A nanobody against a glutathione transferase, told mutant by mutant

The target is a glutathione transferase from Protostomia, one of a family of enzymes best known for attaching glutathione to other molecules. The sequence used may be a single domain of it.

Target sequence: MEYKFYYFPGRGLGEIARQIFALAGVHYEDIRVTQDKWPEIKPLMPFEQMPVLEVDGQQIPQSLAIARYLARKYGILI

The binder is a nanobody, a single antibody domain of 113 residues.

Starting design: DVQLVESGGGLVQPGGSLRLSCAASESIFRDNNMAWYRQGPGEQRELVAVITIIDDEAYADSVKGRFTISRDNAKNMVYLLMSNLRPEDTAVYYCNRLRGGPWGQGTQVTVSS

Backbone model:
């Protein structure tokens, strides 16, 4: 599994996904999109929003869906 | 040949409902997140709804609470149940994998009194 996680550098809606990756010991590419880069990235994101998790090239939008996906896959209660 | 066939569109009054269907080839459907898009007259195609391979759903804010996406993995089918339709929902509706192509012909939805 190749994971790319897109979100802003700070905590917030992305923190649960980052915590699940850390608890599971799973490698992922943490792509922190700065405010000056966001206009370039925004049209590439589903619904023009972050967070987005890319799993082997397949995008999963919205923080709750991402958290449910990872929690189910790695057996973590959330 | 034909990999995506959208159907179920039509003319409805505001407040009405429609159920769109999409038959997808296995190569497009299998192991992919599936989505509905729409394109109004003179507009760019926009993402409306997503359903993941584990049946998690996500929606554009403009349709949240009114539209429901679903999939039938045994039949390679994707559906869009549209309720409380508004004139702004008038568009050609397309299904595909998320960030996909090629495109089918789409199905026209027209909401008018």

Both chains are numbered sequentially as shown, so the nanobody numbers do not follow an antibody scheme. The structures here are predicted, and the verdicts on binding come from scoring those predictions; nothing was measured.

In the starting model, the nanobody sits on a strand of the target (Gln58 to Pro61), the loop residues beside it (Pro46, Phe47 and Gln62) and a helix carrying Arg68, Tyr69 and Arg72. From the first binding loop, CDR1, the side chains of Asn32 and Asn33 hydrogen-bond to target Gln58 and to the backbone of target Gln59. CDR2 covers the middle: Val50 packs against Phe47 and Pro61, Thr52 against Ile60, Ile54 against Tyr69 and Arg72, and Ala58 against Phe47 and Gln62. Asp56 forms a salt bridge with Arg68, and the backbone of Tyr59 hydrogen-bonds to Gln62. CDR3 adds Leu98 and Arg99, both against Gln59. Two framework residues, Leu47 and Ala60, also touch Phe47, and Leu47 reaches Pro46 as well. This design is the first reference.

1. The first mutation is leucine 98 to tyrosine, in CDR3. The mutant is expected to be a weaker binder, and the reference stays. Leu98 rests on target Gln59. With tyrosine, the model offers no placement reliable enough to read new contacts from. Tyrosine is larger and carries a polar hydroxyl, so it may not fit the space that leucine fills.

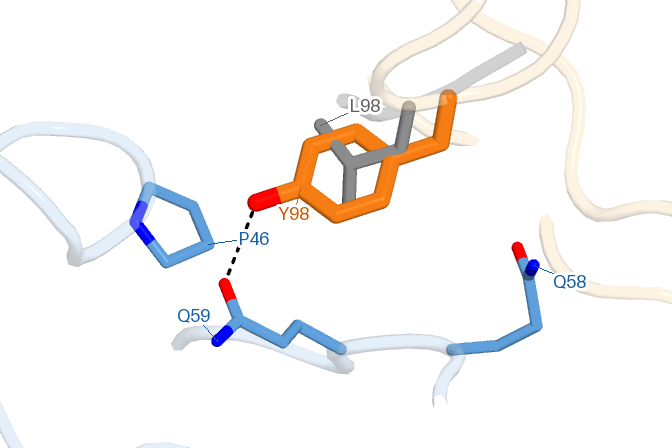
Close-up of leucine 98 to tyrosine, with the old side chain in gray, the new one in orange and target residues Pro46, Gln58 and Gln59 in blue. Dashes in these pictures mark polar contacts in a single prediction; the description keeps to bonds found in a majority of the models.

2. Here the mutation is leucine 98 to alanine, at the same CDR3 position. Again the prediction is a weaker binder than the reference, which is kept. Alanine is also greasy but much smaller, and the model does not place it with confidence either. The likely loss is contact surface against Gln59, though the uncertain pose leaves that unproven.

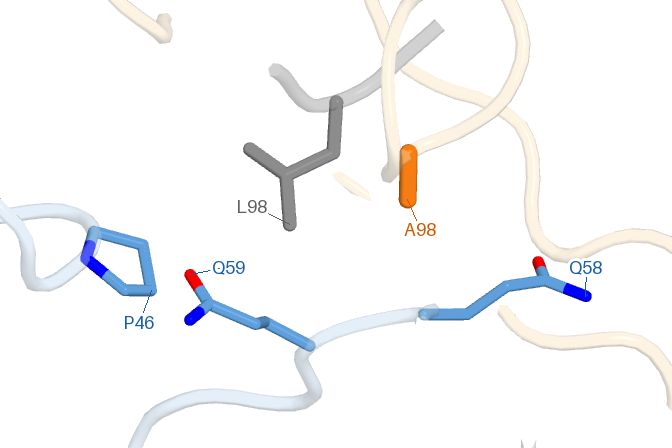
Close-up of leucine 98 to alanine, with target residues Pro46, Gln58 and Gln59.

3. This mutant carries two mutations in CDR1, asparagine 32 to histidine and asparagine 33 to leucine. It is expected to be a weaker binder, so the reference does not change. The two asparagines supply side-chain hydrogen bonds to Gln58 and to the backbone of Gln59, and the model gives no trustworthy position for their replacements. Leucine cannot make a side-chain hydrogen bond, which may contribute, but the pair was changed together and the blame cannot be divided.

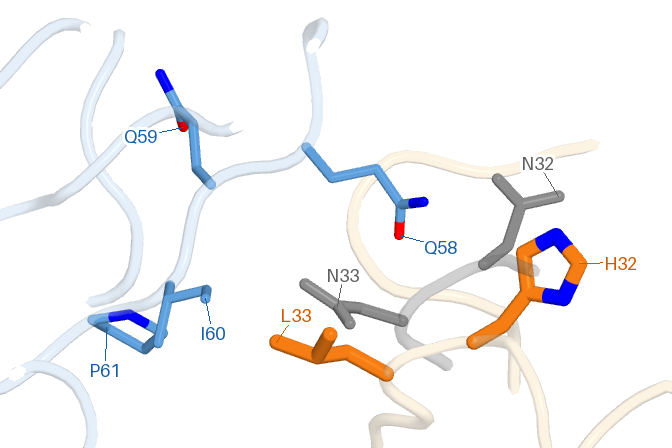
Close-up of asparagine 32 to histidine and asparagine 33 to leucine, with target residues Gln58, Gln59, Ile60 and Pro61.

4. Two mutations come together again, asparagine 32 to tyrosine in CDR1 and threonine 52 to valine in CDR2. The mutant is expected to be a stronger binder and becomes the new reference. Tyr32 has only slight contact with Gln58 and loses the side-chain hydrogen bond, while the backbones of Asp31 and Asn33 now hydrogen-bond to Gln58. Val52 still packs on Ile60, as threonine did. Valine is the greasier partner for isoleucine, which may help, but this mutant alone cannot say which change matters.

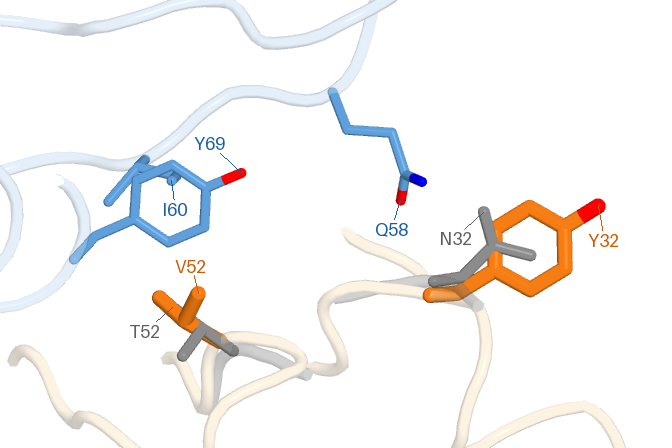
Close-up of asparagine 32 to tyrosine and threonine 52 to valine, with target residues Gln58, Ile60 and Tyr69.

5. Aspartate 56 to glutamate is the next mutation, in CDR2 facing the target's helix. The mutant is expected to be a far stronger binder, and it replaces the reference. In the previous model Asp56 bridges to both Arg68 and Arg72; Glu56 keeps the bridge to Arg72 and packs against Arg68. The backbone of Ile54 also gains a hydrogen bond to Arg72. The charge is unchanged, so the benefit probably comes from glutamate's extra length, which lets it lie along the helix while still meeting an arginine.

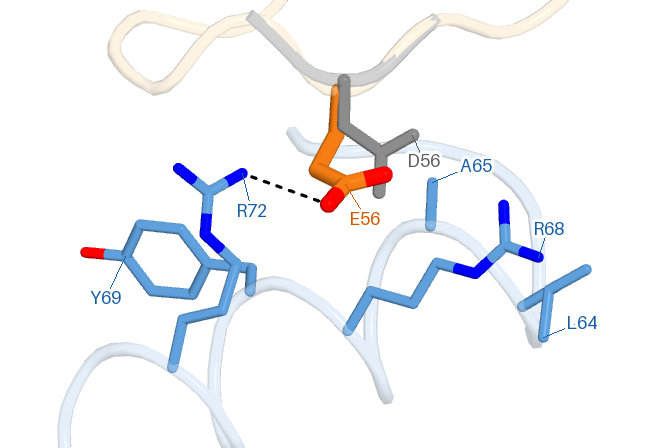
Close-up of aspartate 56 to glutamate, with target residues Leu64, Ala65, Arg68, Tyr69 and Arg72.

6. Attention returns to CDR3 with leucine 98 to proline. This mutant is expected to be a weaker binder than the reference, which stays in place. Leu98 now packs on Pro46 as well as Gln59, and proline holds neither contact steadily. Nearby, Val50 lets go of Pro61 and Arg99 of Gln59, while Ala58 picks up Pro61. Proline is smaller and more rigid than leucine, which may be why it fails to fill the same space.

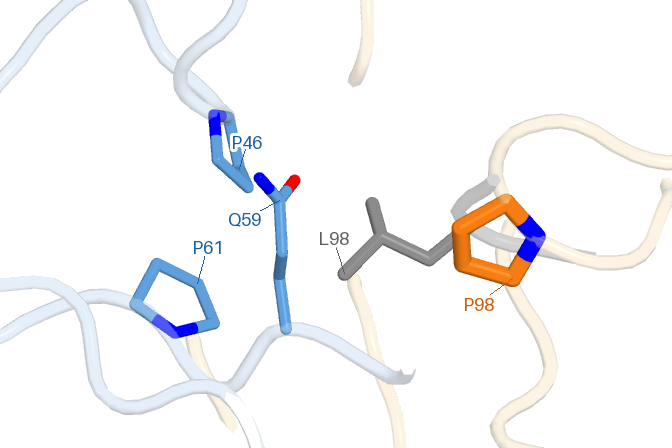
Close-up of leucine 98 to proline, with target residues Pro46, Gln59 and Pro61.

7. The mutation is isoleucine 54 to threonine, in CDR2. The mutant is expected to be a stronger binder and is carried forward as the reference. Ile54 packs on Tyr69 and Arg72 and hydrogen-bonds to Arg72 through its backbone. Thr54 keeps that hydrogen bond and the packing on Tyr69, but not the packing on Arg72. The contacts therefore show no clear gain; perhaps a smaller, more polar side chain is simply more at ease beside a charged arginine.

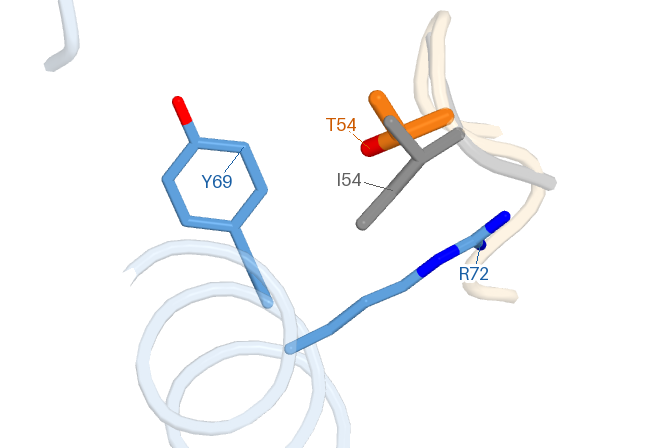
Close-up of isoleucine 54 to threonine, with target residues Tyr69 and Arg72.

8. Tyrosine 32 to asparagine restores the original CDR1 residue in the improved background. The prediction is a stronger binder than the reference, and this mutant takes its place. Tyr32 had little contact with Gln58, whereas Asn32 hydrogen-bonds to it through its side chain. Ala58 gains packing on Pro61, and Asp31 loses its backbone hydrogen bond to Gln58. Polar asparagine seems the better match for a polar glutamine. The result also suggests that tyrosine was not the helpful half of mutant 4.

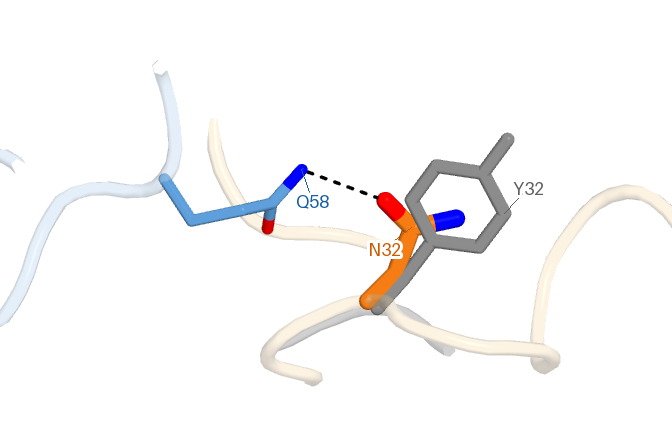
Close-up of tyrosine 32 to asparagine, with target residue Gln58.

9. Two mutations are combined, valine 50 to lysine in CDR2 and leucine 98 to alanine in CDR3. The mutant is expected to be a far weaker binder, so the reference holds. Val50 packs on Phe47 and Pro61, Leu98 on Pro46 and Gln59, and neither replacement is placed with confidence. Lysine brings a charge to a greasy patch, a plausible source of trouble. Alanine 98 was already unfavorable by itself in the starting design, however, so lysine's share is unknown.

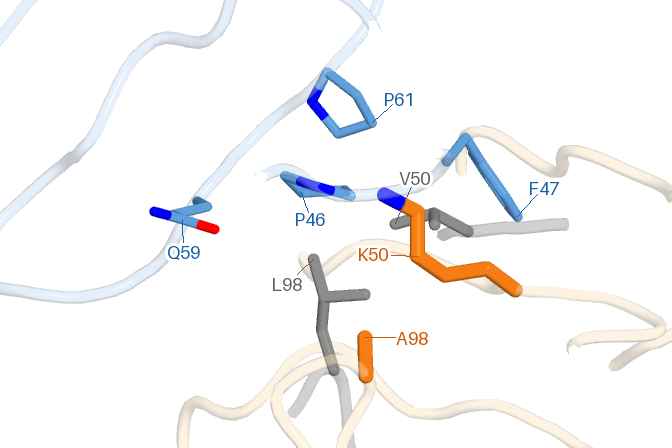
Close-up of valine 50 to lysine and leucine 98 to alanine, with target residues Pro46, Phe47, Gln59 and Pro61.

10. In CDR2, the mutation is glutamate 56 to glycine. It is expected to make a far weaker binder, and the reference is retained. Glu56 packs on Ala65, Arg68 and Tyr69 and bridges to Arg72; glycine keeps only a faint contact with Arg68. Neighboring Asp55 picks up a salt bridge to Arg72, but the prediction does not treat that as a sufficient substitute. Glycine has neither the charge nor the bulk this spot appears to use.

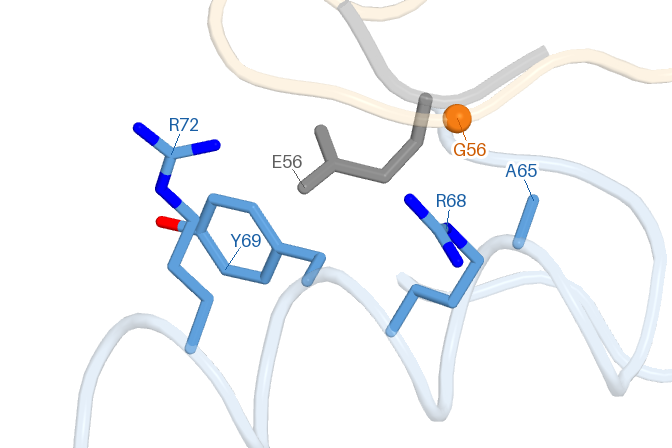
Close-up of glutamate 56 to glycine, with target residues Ala65, Arg68, Tyr69 and Arg72.

11. This mutant pairs asparagine 33 to glycine in CDR1 with tyrosine 59 to glutamine in CDR2. It is expected to be a far weaker binder, and the reference remains. Asn33 makes a backbone hydrogen bond to Gln58 and a side-chain one to the backbone of Gln59; Gly33 retains only slight contact with Gln58. Gln59 of the nanobody keeps the backbone hydrogen bond to the target's Gln62 that Tyr59 made. Contacts from Glu56 to Ala65 and from Ala58 to Pro61 also disappear. The visible losses point toward position 33, but the mutations were not separated.

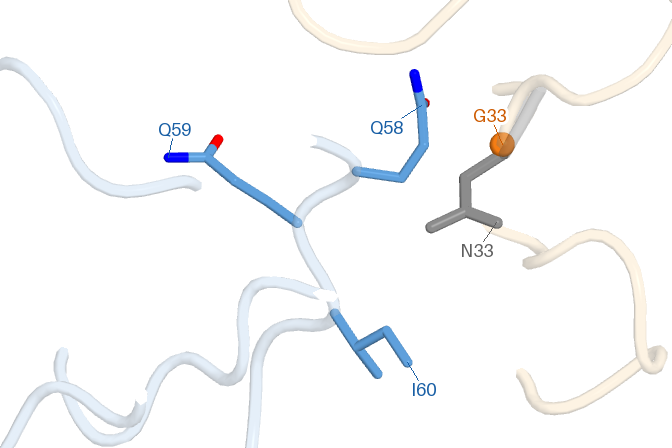
Close-up of asparagine 33 to glycine, with target residues Gln58, Gln59 and Ile60.

12. Glutamate 57 to phenylalanine is the mutation, in CDR2. The mutant is expected to bind about as well as the reference, which is kept. Glu57 has only marginal contact with Ala65, and Phe57 does little more, grazing Ala65 and Arg68. A side chain at the rim of the contact probably has little influence, whatever its chemistry.

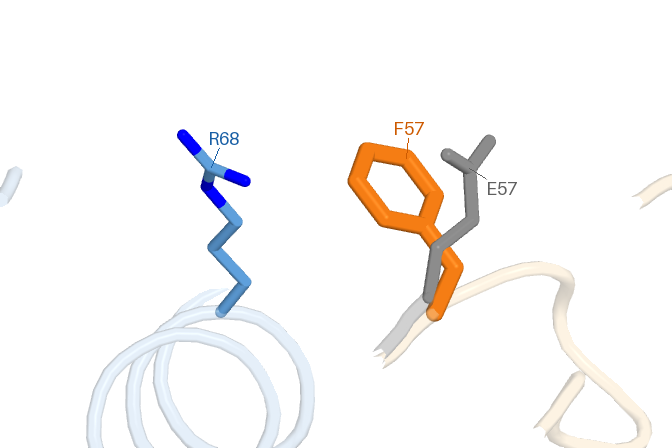
Close-up of glutamate 57 to phenylalanine, with target residue Arg68.

13. Two CDR2 mutations are made at once, valine 52 to tyrosine and glutamate 57 to leucine. The mutant is expected to be a far weaker binder and is not carried forward. Val52 packs on Ile60, while Glu57 contributes little, and the model cannot place either new residue dependably. Tyrosine is much bulkier than valine and may crowd the space over Ile60, though this pair does not isolate its effect.

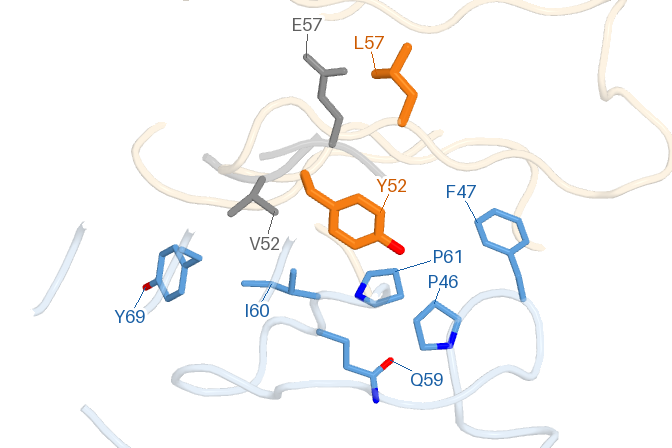
Close-up of valine 52 to tyrosine and glutamate 57 to leucine, with target residues Pro46, Phe47, Gln59, Ile60, Pro61 and Tyr69.

14. The mutation asparagine 32 to aspartate falls in CDR1. Predicted binding is about level with the reference, so nothing is replaced. Asp32 loses the side-chain hydrogen bond to Gln58 and keeps only light contact, while the backbone of Asp31 gains a hydrogen bond to that same glutamine. One contact may offset the other.

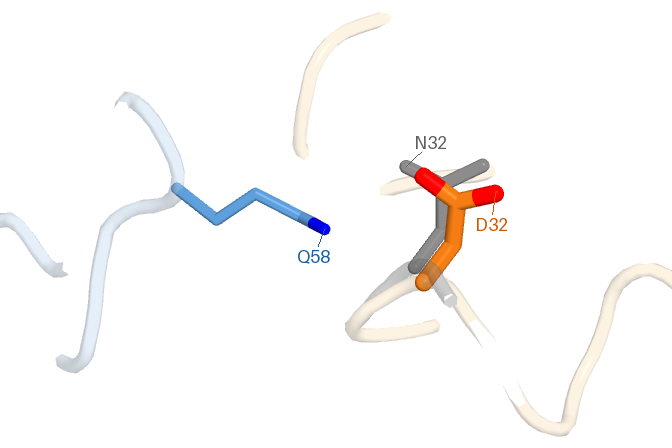
Close-up of asparagine 32 to aspartate, with target residue Gln58.

15. Aspartate 31 to serine in CDR1 is joined by threonine 54 to isoleucine in CDR2. The mutant is expected to be a far weaker binder, leaving the reference as it was. Ile54 recovers packing on Tyr69 and Arg72 and keeps the backbone hydrogen bond to Arg72; Ser31 touches Gln58 as lightly as Asp31 did. Elsewhere, Ala58 loses Pro61 and Leu98 loses Pro46. These shifts do not fully explain so large a drop, and the two mutations cannot be told apart.

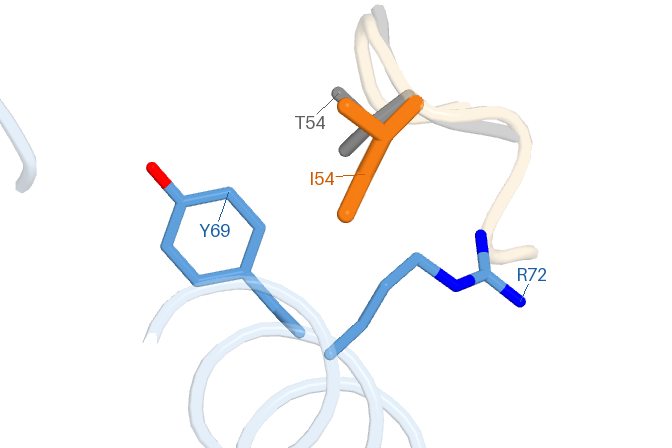
Close-up of threonine 54 to isoleucine, with target residues Tyr69 and Arg72.

16. Alanine 58 to serine is a small mutation in CDR2. The mutant is expected to be an equal of the reference, which stays. Ala58 packs on Pro61 and Gln62; Ser58 does the same, adds Phe47, and forms a side-chain hydrogen bond to the backbone of Pro61. Arg99 also gains a salt bridge to the target's Glu54, while Glu56 loses its packing on Ala65. The added contacts bring no predicted benefit, and the model does not show why.

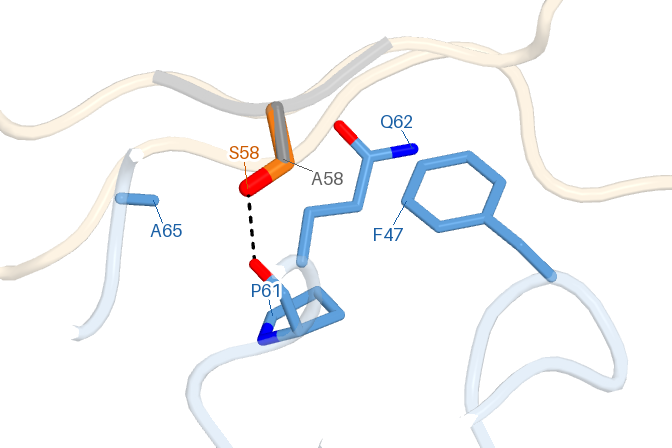
Close-up of alanine 58 to serine, with target residues Phe47, Pro61, Gln62 and Ala65.

17. Valine 52 to tyrosine now appears as a single mutation. The mutant is expected to be a far weaker binder, and the reference is unchanged. Val52's packing on Ile60 is replaced by a tyrosine with no dependable position. With no second mutation to share the blame, the result counts against tyrosine itself, probably because of its size.

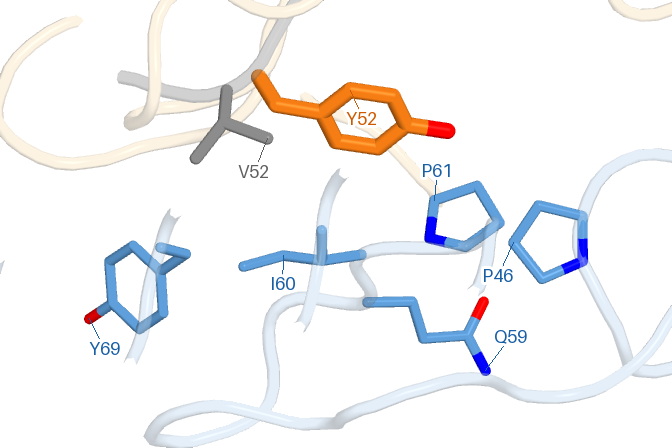
Close-up of valine 52 to tyrosine, with target residues Pro46, Gln59, Ile60, Pro61 and Tyr69.

18. The mutation is leucine 98 to arginine, in CDR3. The mutant is expected to be a far weaker binder, and the reference stands. Leu98 packs on Pro46 and Gln59, but Arg98 settles against nothing on the target. Asp31 gains a backbone hydrogen bond to Gln58, and Glu56 loses Ala65. A long, charged side chain is probably a poor replacement for a greasy one beside a proline.

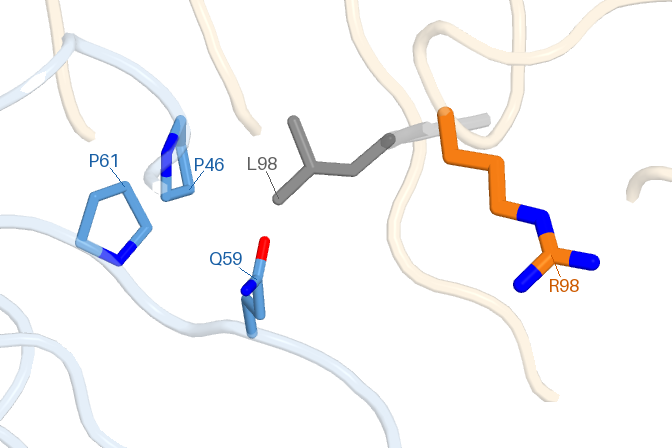
Close-up of leucine 98 to arginine, with target residues Pro46, Gln59 and Pro61.

The best design overall is therefore mutant 8. It differs from the start by threonine 52 to valine, isoleucine 54 to threonine and aspartate 56 to glutamate, with Asn32 back in its original form. It is expected to be a far stronger binder than the starting design.

Final design: DVQLVESGGGLVQPGGSLRLSCAASESIFRDNNMAWYRQGPGEQRELVAVIVITDEEAYADSVKGRFTISRDNAKNMVYLLMSNLRPEDTAVYYCNRLRGGPWGQGTQVTVSS

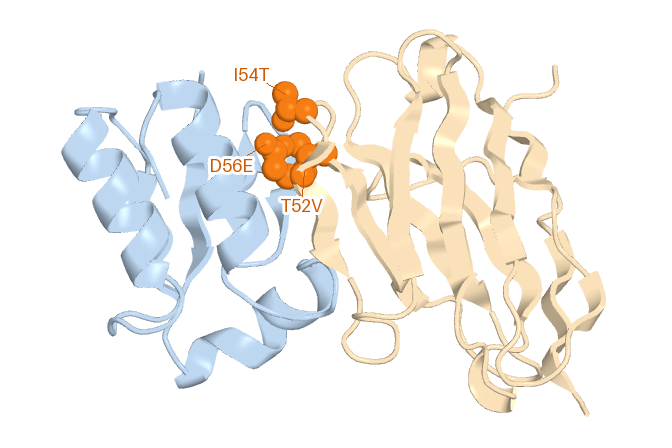
The whole final complex, with the target in pale blue, the nanobody in pale orange and the side chains that differ from the start as orange spheres.

What does this target want from a binder? Across its arginine-bearing helix, the predictions favor a side chain that is both acidic and long enough. At position 56, glutamate is expected to do far better than aspartate, and glycine far worse than glutamate. Beside it, at position 54, threonine is favored over isoleucine; the reverse change also looked poor, but only alongside a mutation at Asp31.

Over the target's Pro46 and Gln59, the predictions favor leucine at position 98. Tyrosine, alanine, proline and arginine all came out weaker on their own, so neither greasiness nor bulk alone seems to be enough. Against Ile60, position 52 favors a compact side chain, and tyrosine is to be avoided. Valine is probably better than threonine there, but it arrived with another mutation and was never tested alone. Valine 50 faces Phe47 and Pro61, where a greasy residue makes sense; lysine was tried only together with a harmful change at position 98.

Along the strand, small polar side chains suit position 32: asparagine and aspartate are predicted to be equivalent, and tyrosine weaker. Asn33 looks worth keeping for its hydrogen bonds to Gln58 and Gln59, although both attempts to replace it included a second mutation. Position 58 accepts alanine or serine, and position 57 tolerates phenylalanine, so neither looks like a promising place to gain strength. Leu47, Ala60 and Arg99 also touch the target, but they were never changed, so their importance remains open.